User: The target is a HEPN domain-containing protein from an unclassified Caballeronia: MSSTAQEWVECAAALMRHATTEPQYRTVCSRAYYGAFHAANEFHRRLPAPGTVGRASGRHDQLIQQLCNPMIRPNDAKHALSKAIGLDLITLRNARVRADYHPSENVNHDVAEQSTQLAAKVIRKTT

The starting binder is a nanobody: DVQLQASGGGSVQAGGSLRLSCVASQNLFDFFSMGWYRQVPGSQRERVALILMGLEFLAGSVEGRFTISRDNAKNSIYLQMNNLKPEDSAVYYCRAGLNGTYWGQGTQVTVSS

The predicted pose of the binder on its target:
Amino acid sequence: MSSTAQEWVECAAALMRHATTEPQYRTVCSRAYYGAFHAANEFHRRLPAPGTVGRASGRHDQLIQQLCNPMIRPNDAKHALSKAIGLDLITLRNARVRADYHPSENVNHDVAEQSTQLAAKVIRKTT
Amino acid sequence: DVQLQASGGGSVQAGGSLRLSCVASQNLFDFFSMGWYRQVPGSQRERVALILMGLEFLAGSVEGRFTISRDNAKNSIYLQMNNLKPEDSAVYYCRAGLNGTYWGQGTQVTVSS
């Protein structure tokens, strides 16, 4: 299913190209996050040990917590990479939460474009 | 309708080089991604190299040996393959992403030891 994450980001980019309305920008943010989430989840599953969940509940928050708190050797290149992916997911989730749950907050062209670009960077890091 | 034409495959001894080319039927700026995948019989296609939203990606197994590039004037992308190994032998496919996925015909790369 590795192509599924890339395909979600491609769909976000396709919508972004022709987007002119705020609902379209909100949709872009949601699809970009979904693609990045799946890529990050696949990356985490490949680690020798899962990161710590802490007090996080819910699938999305648990993955972000685990990525930010890897339980692999600190000198492993994937240790720093896991934390970087976790931070990227936080940024993407915040944009998606605004887009999905805060109709009175503005979600403009720049937010949607930044989300799409950051999601592509997550795909790159998880490759 | 998007058409992709891949070429440049062939046989080479280990340590050799090949350059694959993929010509698109339309402007490369129309695509959000373009890349190269390869397939050994009995396995799924694997991503070798990708340009996604302007970012270049290489599979870990080919990093340092392969380079992806593009020539917008010729509507073409390229895969420069250096220091080829027998495990690089596969059918190589060009792929483009737009509103869907488009594949070129495969081109065989065979690396003999």

Where do they meet?

Advisor: All structures and binding outcomes here are a model's predictions, not assay measurements. The site covers two helical stretches of the target, Gln6 to Arg17 and Thr116 to Arg124, plus Thr127. Numbering runs sequentially along each chain, not by an antibody scheme.

The binder's CDR1 lies against target Ala13, Ala14 and Arg17, while CDR2 mostly covers the second stretch. Binder Ser33 and Arg95 meet target Glu10 through a hydrogen bond and a salt bridge. Framework residues Tyr37 and Arg47 hydrogen-bond to target Gln6, and Arg47 also reaches target Thr127.

User: Binder Asp30, in CDR1, makes a backbone hydrogen bond to target Arg17. What does D30E do?

Advisor: Predicted affinity is essentially unchanged, so the starting design remains the running best. Glu30 keeps the bond, which probably depends little on side-chain length.

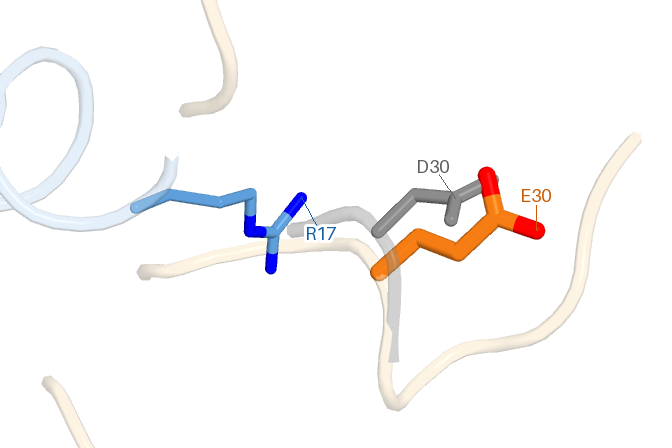
D30E beside target Arg17, with the old side chain gray, the new one orange and the target blue. These views use one predicted model apiece and draw its polar contacts as dashes; the text follows the consensus of the predictions, so the two can differ.

User: What about F31R in CDR1 with L98F in CDR3? Phe31 grazes target Arg17, and Leu98 grazes target Ala14 and Arg17.

Advisor: This candidate scores level with the running best and is not kept. Arg31 rests against target Arg17, Phe98 against Ala14, and binder Met53 gains target Gln117. However, binder Phe29 loses its bond to Arg17, and binder Phe32 leaves target Ala13 and Ala14. Gains and losses may cancel.

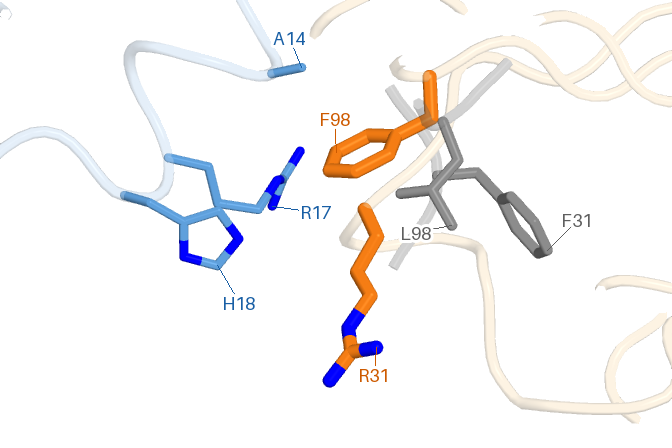
F31R and L98F with target Ala14, Arg17 and His18.

User: Phe32, in CDR1, sits against target Ala13, Ala14 and Arg17. How does F32V fare?

Advisor: Predicted affinity rises sharply, making this the running best. Val32 keeps those contacts and adds target Glu10, while binder Met53 picks up target Gln117. A compact, branched side chain probably fits the alanine surface better than a bulky ring.

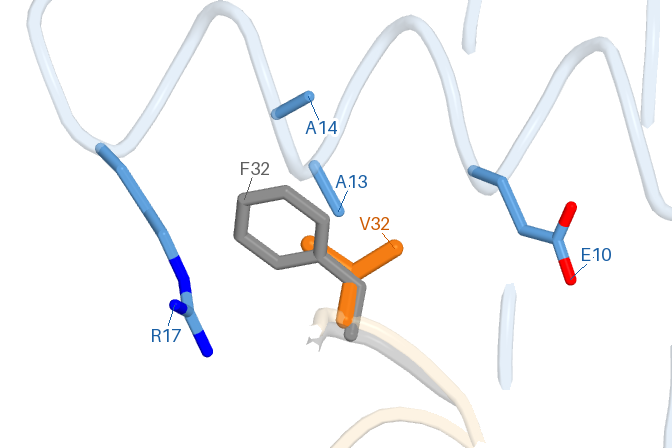
F32V with target Glu10, Ala13, Ala14 and Arg17.

User: Suppose V32G replaces that valine, while T101G replaces a CDR3 threonine that brushes target Glu7?

Advisor: The candidate scores far below the running best and is dropped. The model cannot place it reliably, so its contacts are unknown. Glycine may remove useful packing and loosen the loops, but neither mutation is isolated.

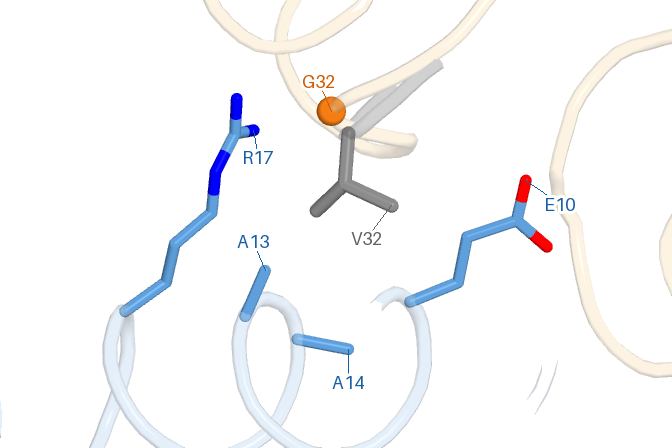
V32G laid onto the earlier design's pose, with target Glu10, Ala13, Ala14 and Arg17.

User: In CDR2, Phe57 contacts target Ile123, Arg124 and Thr127. What happens with F57K?

Advisor: It is predicted to be tolerated, without displacing the running best. Lys57 loses Ile123 but retains Arg124 and Thr127. Its long hydrocarbon stem may substitute for part of the ring.

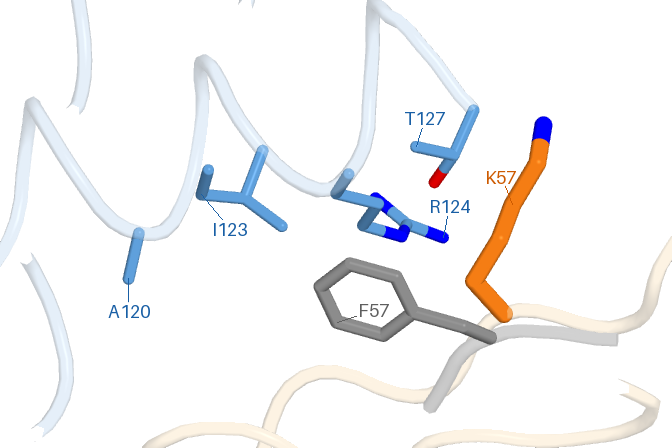
F57K with target Ala120, Ile123, Arg124 and Thr127.

User: And F29M with L52V? The backbone of Phe29, in CDR1, bonds to target Arg17, and Leu52, in CDR2, lies against target Ala120 and Ile123.

Advisor: Predicted affinity falls steeply, and both mutations are discarded. No dependable binding geometry emerges. Valine may be too short to reach the hydrophobic patch, though the change at position 29 could also contribute.

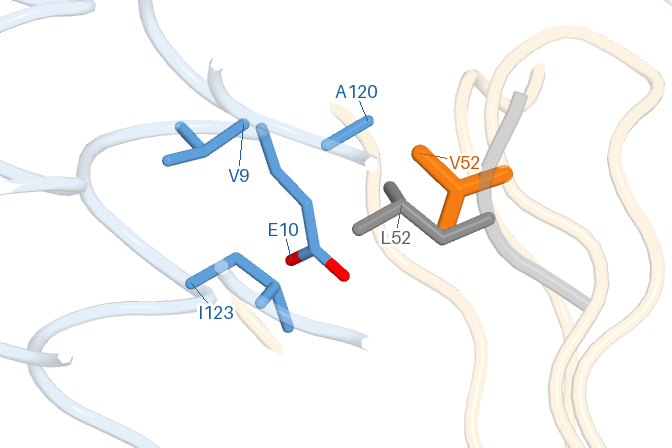
L52V with target Val9, Glu10, Ala120 and Ile123.

User: Ser33, in CDR1, touches and hydrogen-bonds to target Glu10, while Leu50, in CDR2, contacts target Gln6. What comes of S33D with L50F?

Advisor: This is expected to be a much weaker binder, so the running best stands. Its placement is too uncertain to assign contacts. Aspartate would plausibly repel Glu10, and phenylalanine might crowd Gln6. Either or both could be responsible.

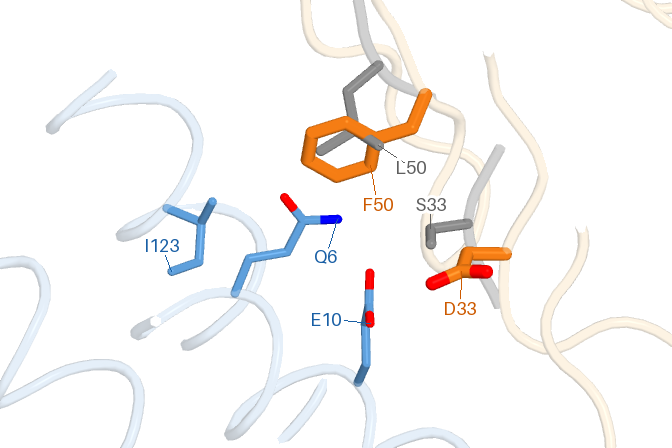
S33D and L50F with target Gln6, Glu10 and Ile123.

User: How about M53L and L58Y, both in CDR2? Met53 touches target Ala13, Thr116 and Gln117, while Leu58 has no consistent partner.

Advisor: Predicted affinity holds about steady, and neither is carried forward. Leu53 keeps methionine's contacts and adds target Ala120, Tyr58 skims target Thr127, and binder Leu52 loses target Ile123. Leucine seems a comparable hydrophobic filler at position 53.

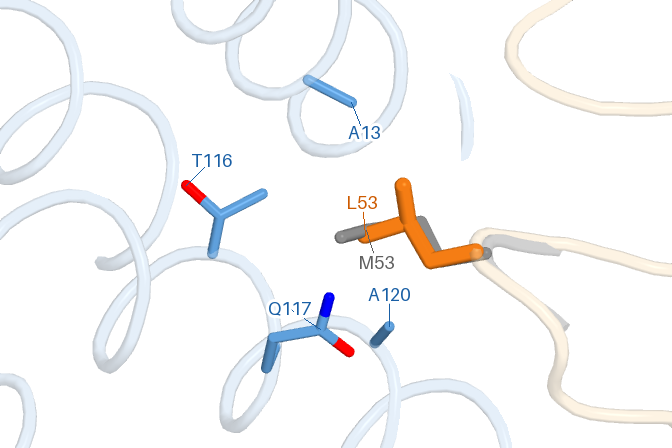
M53L with target Ala13, Thr116, Gln117 and Ala120.

User: In the running best, Phe31 makes a backbone hydrogen bond to target Arg17, and Leu50 touches target Gln6. What do F31E and L50M do?

Advisor: Together they are predicted to be severely damaging and are rejected. Glu31 touches Arg17 without the backbone bond, and Met50 still meets Gln6. Binder Arg47 gains packing against target Thr127, but Val32 loses target Ala14 and Leu52 loses target Ile123. This suggests a poorer fit across both helices, which cannot be pinned on either mutation.

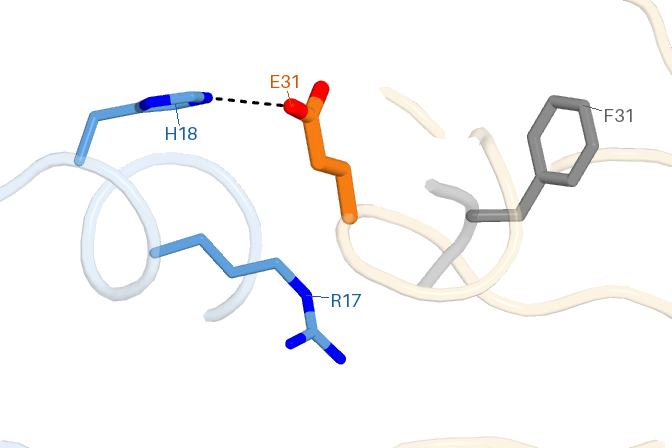
F31E with target Arg17 and His18.

User: What if F57H replaces the binder ring that contacts target Ile123, Arg124 and Thr127?

Advisor: Predicted affinity decreases, so Phe57 stays. His57 touches Thr127 and forms hydrogen bonds with it, including to its backbone, but gives up Ile123 and Arg124. Since lysine keeps Arg124 and is tolerated, packing there may matter more than these added bonds.

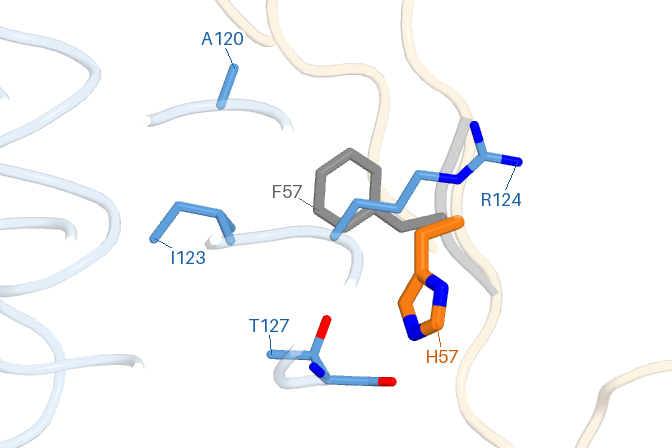
F57H with target Ala120, Ile123, Arg124 and Thr127.

User: Binder Asp30 has its backbone bond to target Arg17, and Gly97, in CDR3, only just reaches target Glu10. What about D30R with G97F?

Advisor: The candidate scores above the running best and replaces it. Arg30 keeps the backbone bond, while Phe97 settles against target Glu10 and Cys11. The ring plausibly fills unused space, although the charge reversal at position 30 may also contribute.

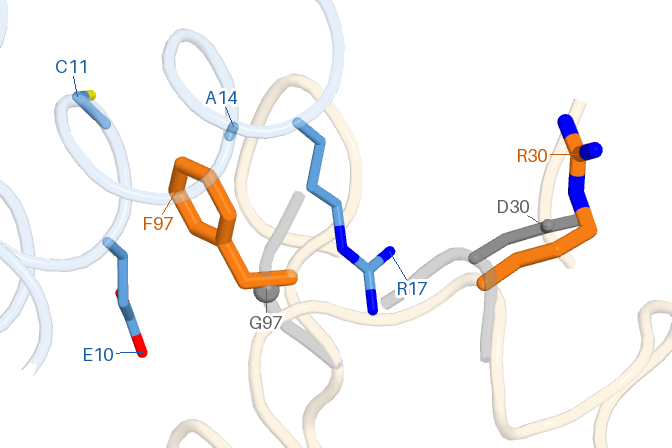
G97F and D30R with target Glu10, Cys11, Ala14 and Arg17.

User: Binder Phe29 and Phe31 both bond to target Arg17 through the backbone. How do F29L and F31Y compare?

Advisor: There is little change in predicted affinity, and the running best is retained. Leu29 and Tyr31 preserve both bonds, probably because these substitutions leave the loop's path intact.

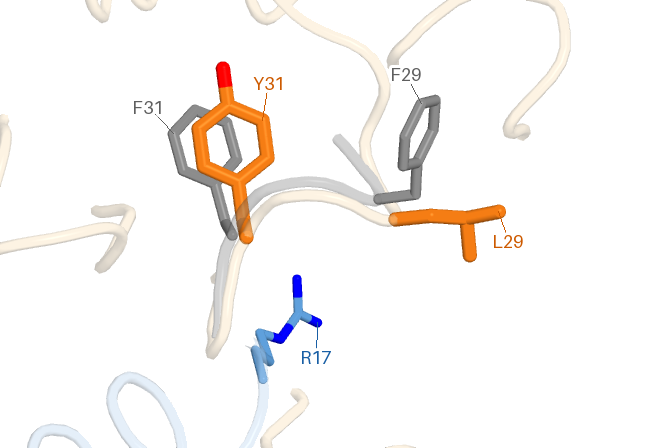
F29L and F31Y with target Arg17.

User: And L52M, where the binder's leucine meets target Ala120 and Ile123?

Advisor: It scores on a par with the running best and is not adopted. Met52 keeps both contacts and adds target Glu10, while binder Met53 trades target Gln117 for Ala120. Methionine appears long and hydrophobic enough to do leucine's job.

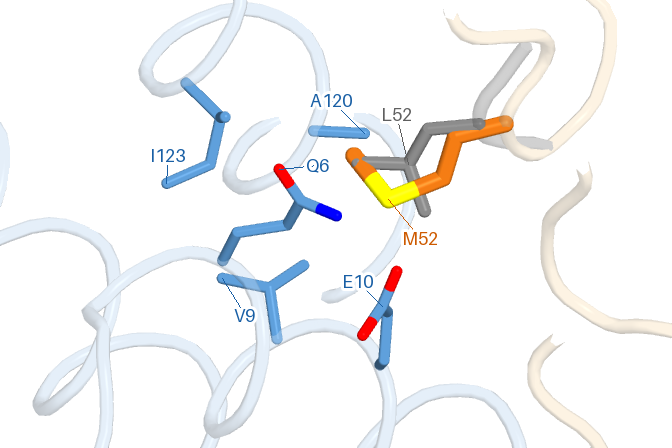
L52M with target Gln6, Val9, Glu10, Ala120 and Ile123.

User: In CDR2, Glu56 makes a backbone hydrogen bond to target Arg124, and Phe57 now touches target Ile123 and Arg124. What follows from E56P with F57I?

Advisor: Predicted affinity increases, and this candidate becomes the running best. Pro56 preserves the bond, Ile57 contacts target Ile123, Arg124 and Thr127, and binder Leu55 gains packing against Arg124. Proline may stiffen the loop while isoleucine fits the helix closely, but their contributions cannot be separated.

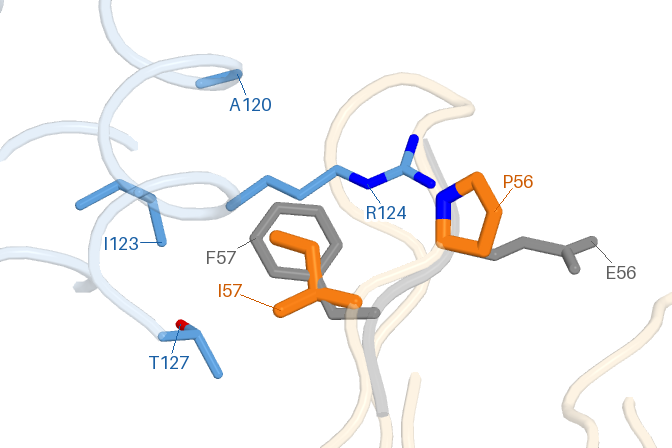
F57I and E56P with target Ala120, Ile123, Arg124 and Thr127.

User: Binder Phe29 and Arg30 each have a backbone bond to target Arg17. What happens with F29G and R30P?

Advisor: The pair is predicted to be tolerated, leaving the running best as it is. Neither new residue holds a lasting contact, and binder Val32 loses target Glu10, Ala13 and Ala14. However, binder Asn27 and Leu28 take over the backbone bonding to Arg17, and Phe31 reaches target Met16. The loop seems to compensate by shifting.

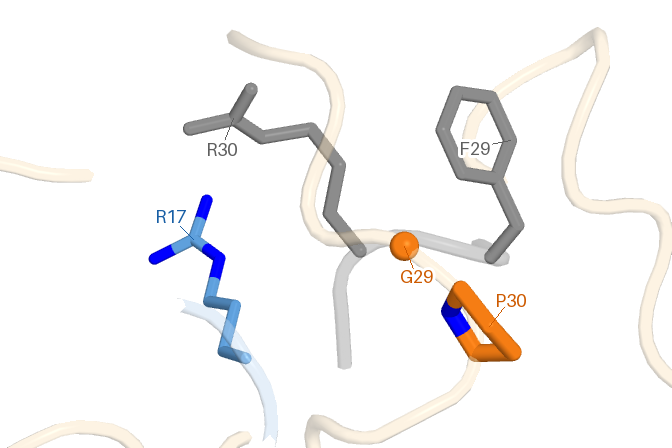
F29G and R30P with target Arg17.

User: Leu98, in CDR3, lightly brushes target Ala14. What is the effect of L98A?

Advisor: The candidate is expected to bind about as well as the running best and is not kept. Ala98 makes the same glancing contact, suggesting that leucine's extra bulk contributes little.

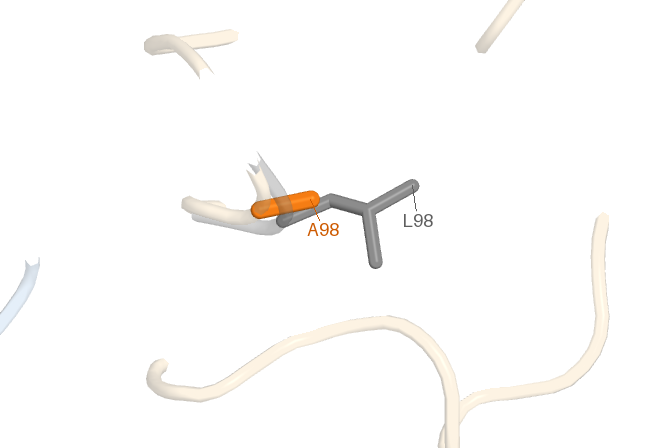
L98A, with no target residue close enough to be drawn.

User: What about F29W, at the binder phenylalanine whose backbone bonds to target Arg17?

Advisor: Predicted affinity hardly moves, so Phe29 remains. Trp29 makes the same backbone bond, and its larger ring apparently finds nothing extra to hold.

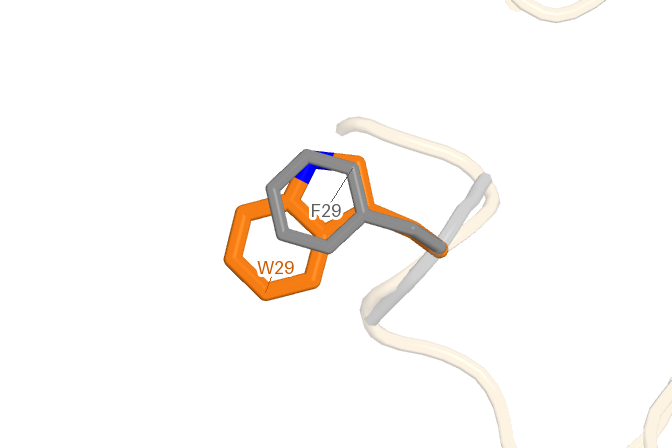
F29W, with no target residue near enough to appear.

User: Which design comes out best overall?

Advisor: It carries D30R, F32V, E56P, F57I and G97F. Its interface is confidently modelled, and its predicted affinity is far above the starting design's. Its sequence is: DVQLQASGGGSVQAGGSLRLSCVASQNLFRFVSMGWYRQVPGSQRERVALILMGLPILAGSVEGRFTISRDNAKNSIYLQMNNLKPEDSAVYYCRAFLNGTYWGQGTQVTVSS

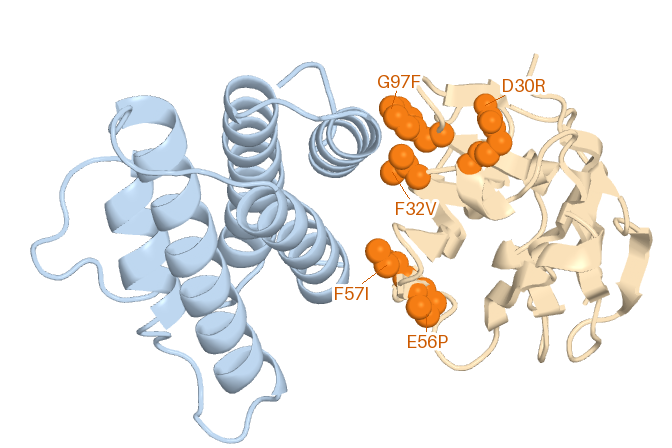
The whole final complex, with the target pale blue, the binder pale orange and side chains that differ from the start as orange spheres.

User: What does this target want from a binder?

Advisor: The predictions favor close hydrophobic packing around a few polar anchors. The clearest preference is for compact valine at binder position 32, over target Ala13 and Ala14. In CDR2, they favor leucine or methionine at 52 and 53, with Leu55 and the Pro56 and Ile57 pair covering the target from Ala120 to Thr127. Binder Phe97, favored together with Arg30, extends the packing to target Cys11.

The modelled anchors are binder Ser33 and Arg95 at target Glu10, binder Tyr37 and Arg47 at target Gln6 with Leu50 alongside, and the CDR1 backbone at target Arg17. Binder positions 29, 30 and 98 accept varied side chains.

The predictions disfavor histidine at 57, which trades packing for hydrogen bonds. With less certainty, because these mutations come in pairs, they also argue against glycine at 32, a shorter side chain at 52, acidic residues at 31 or 33, and replacing Leu50.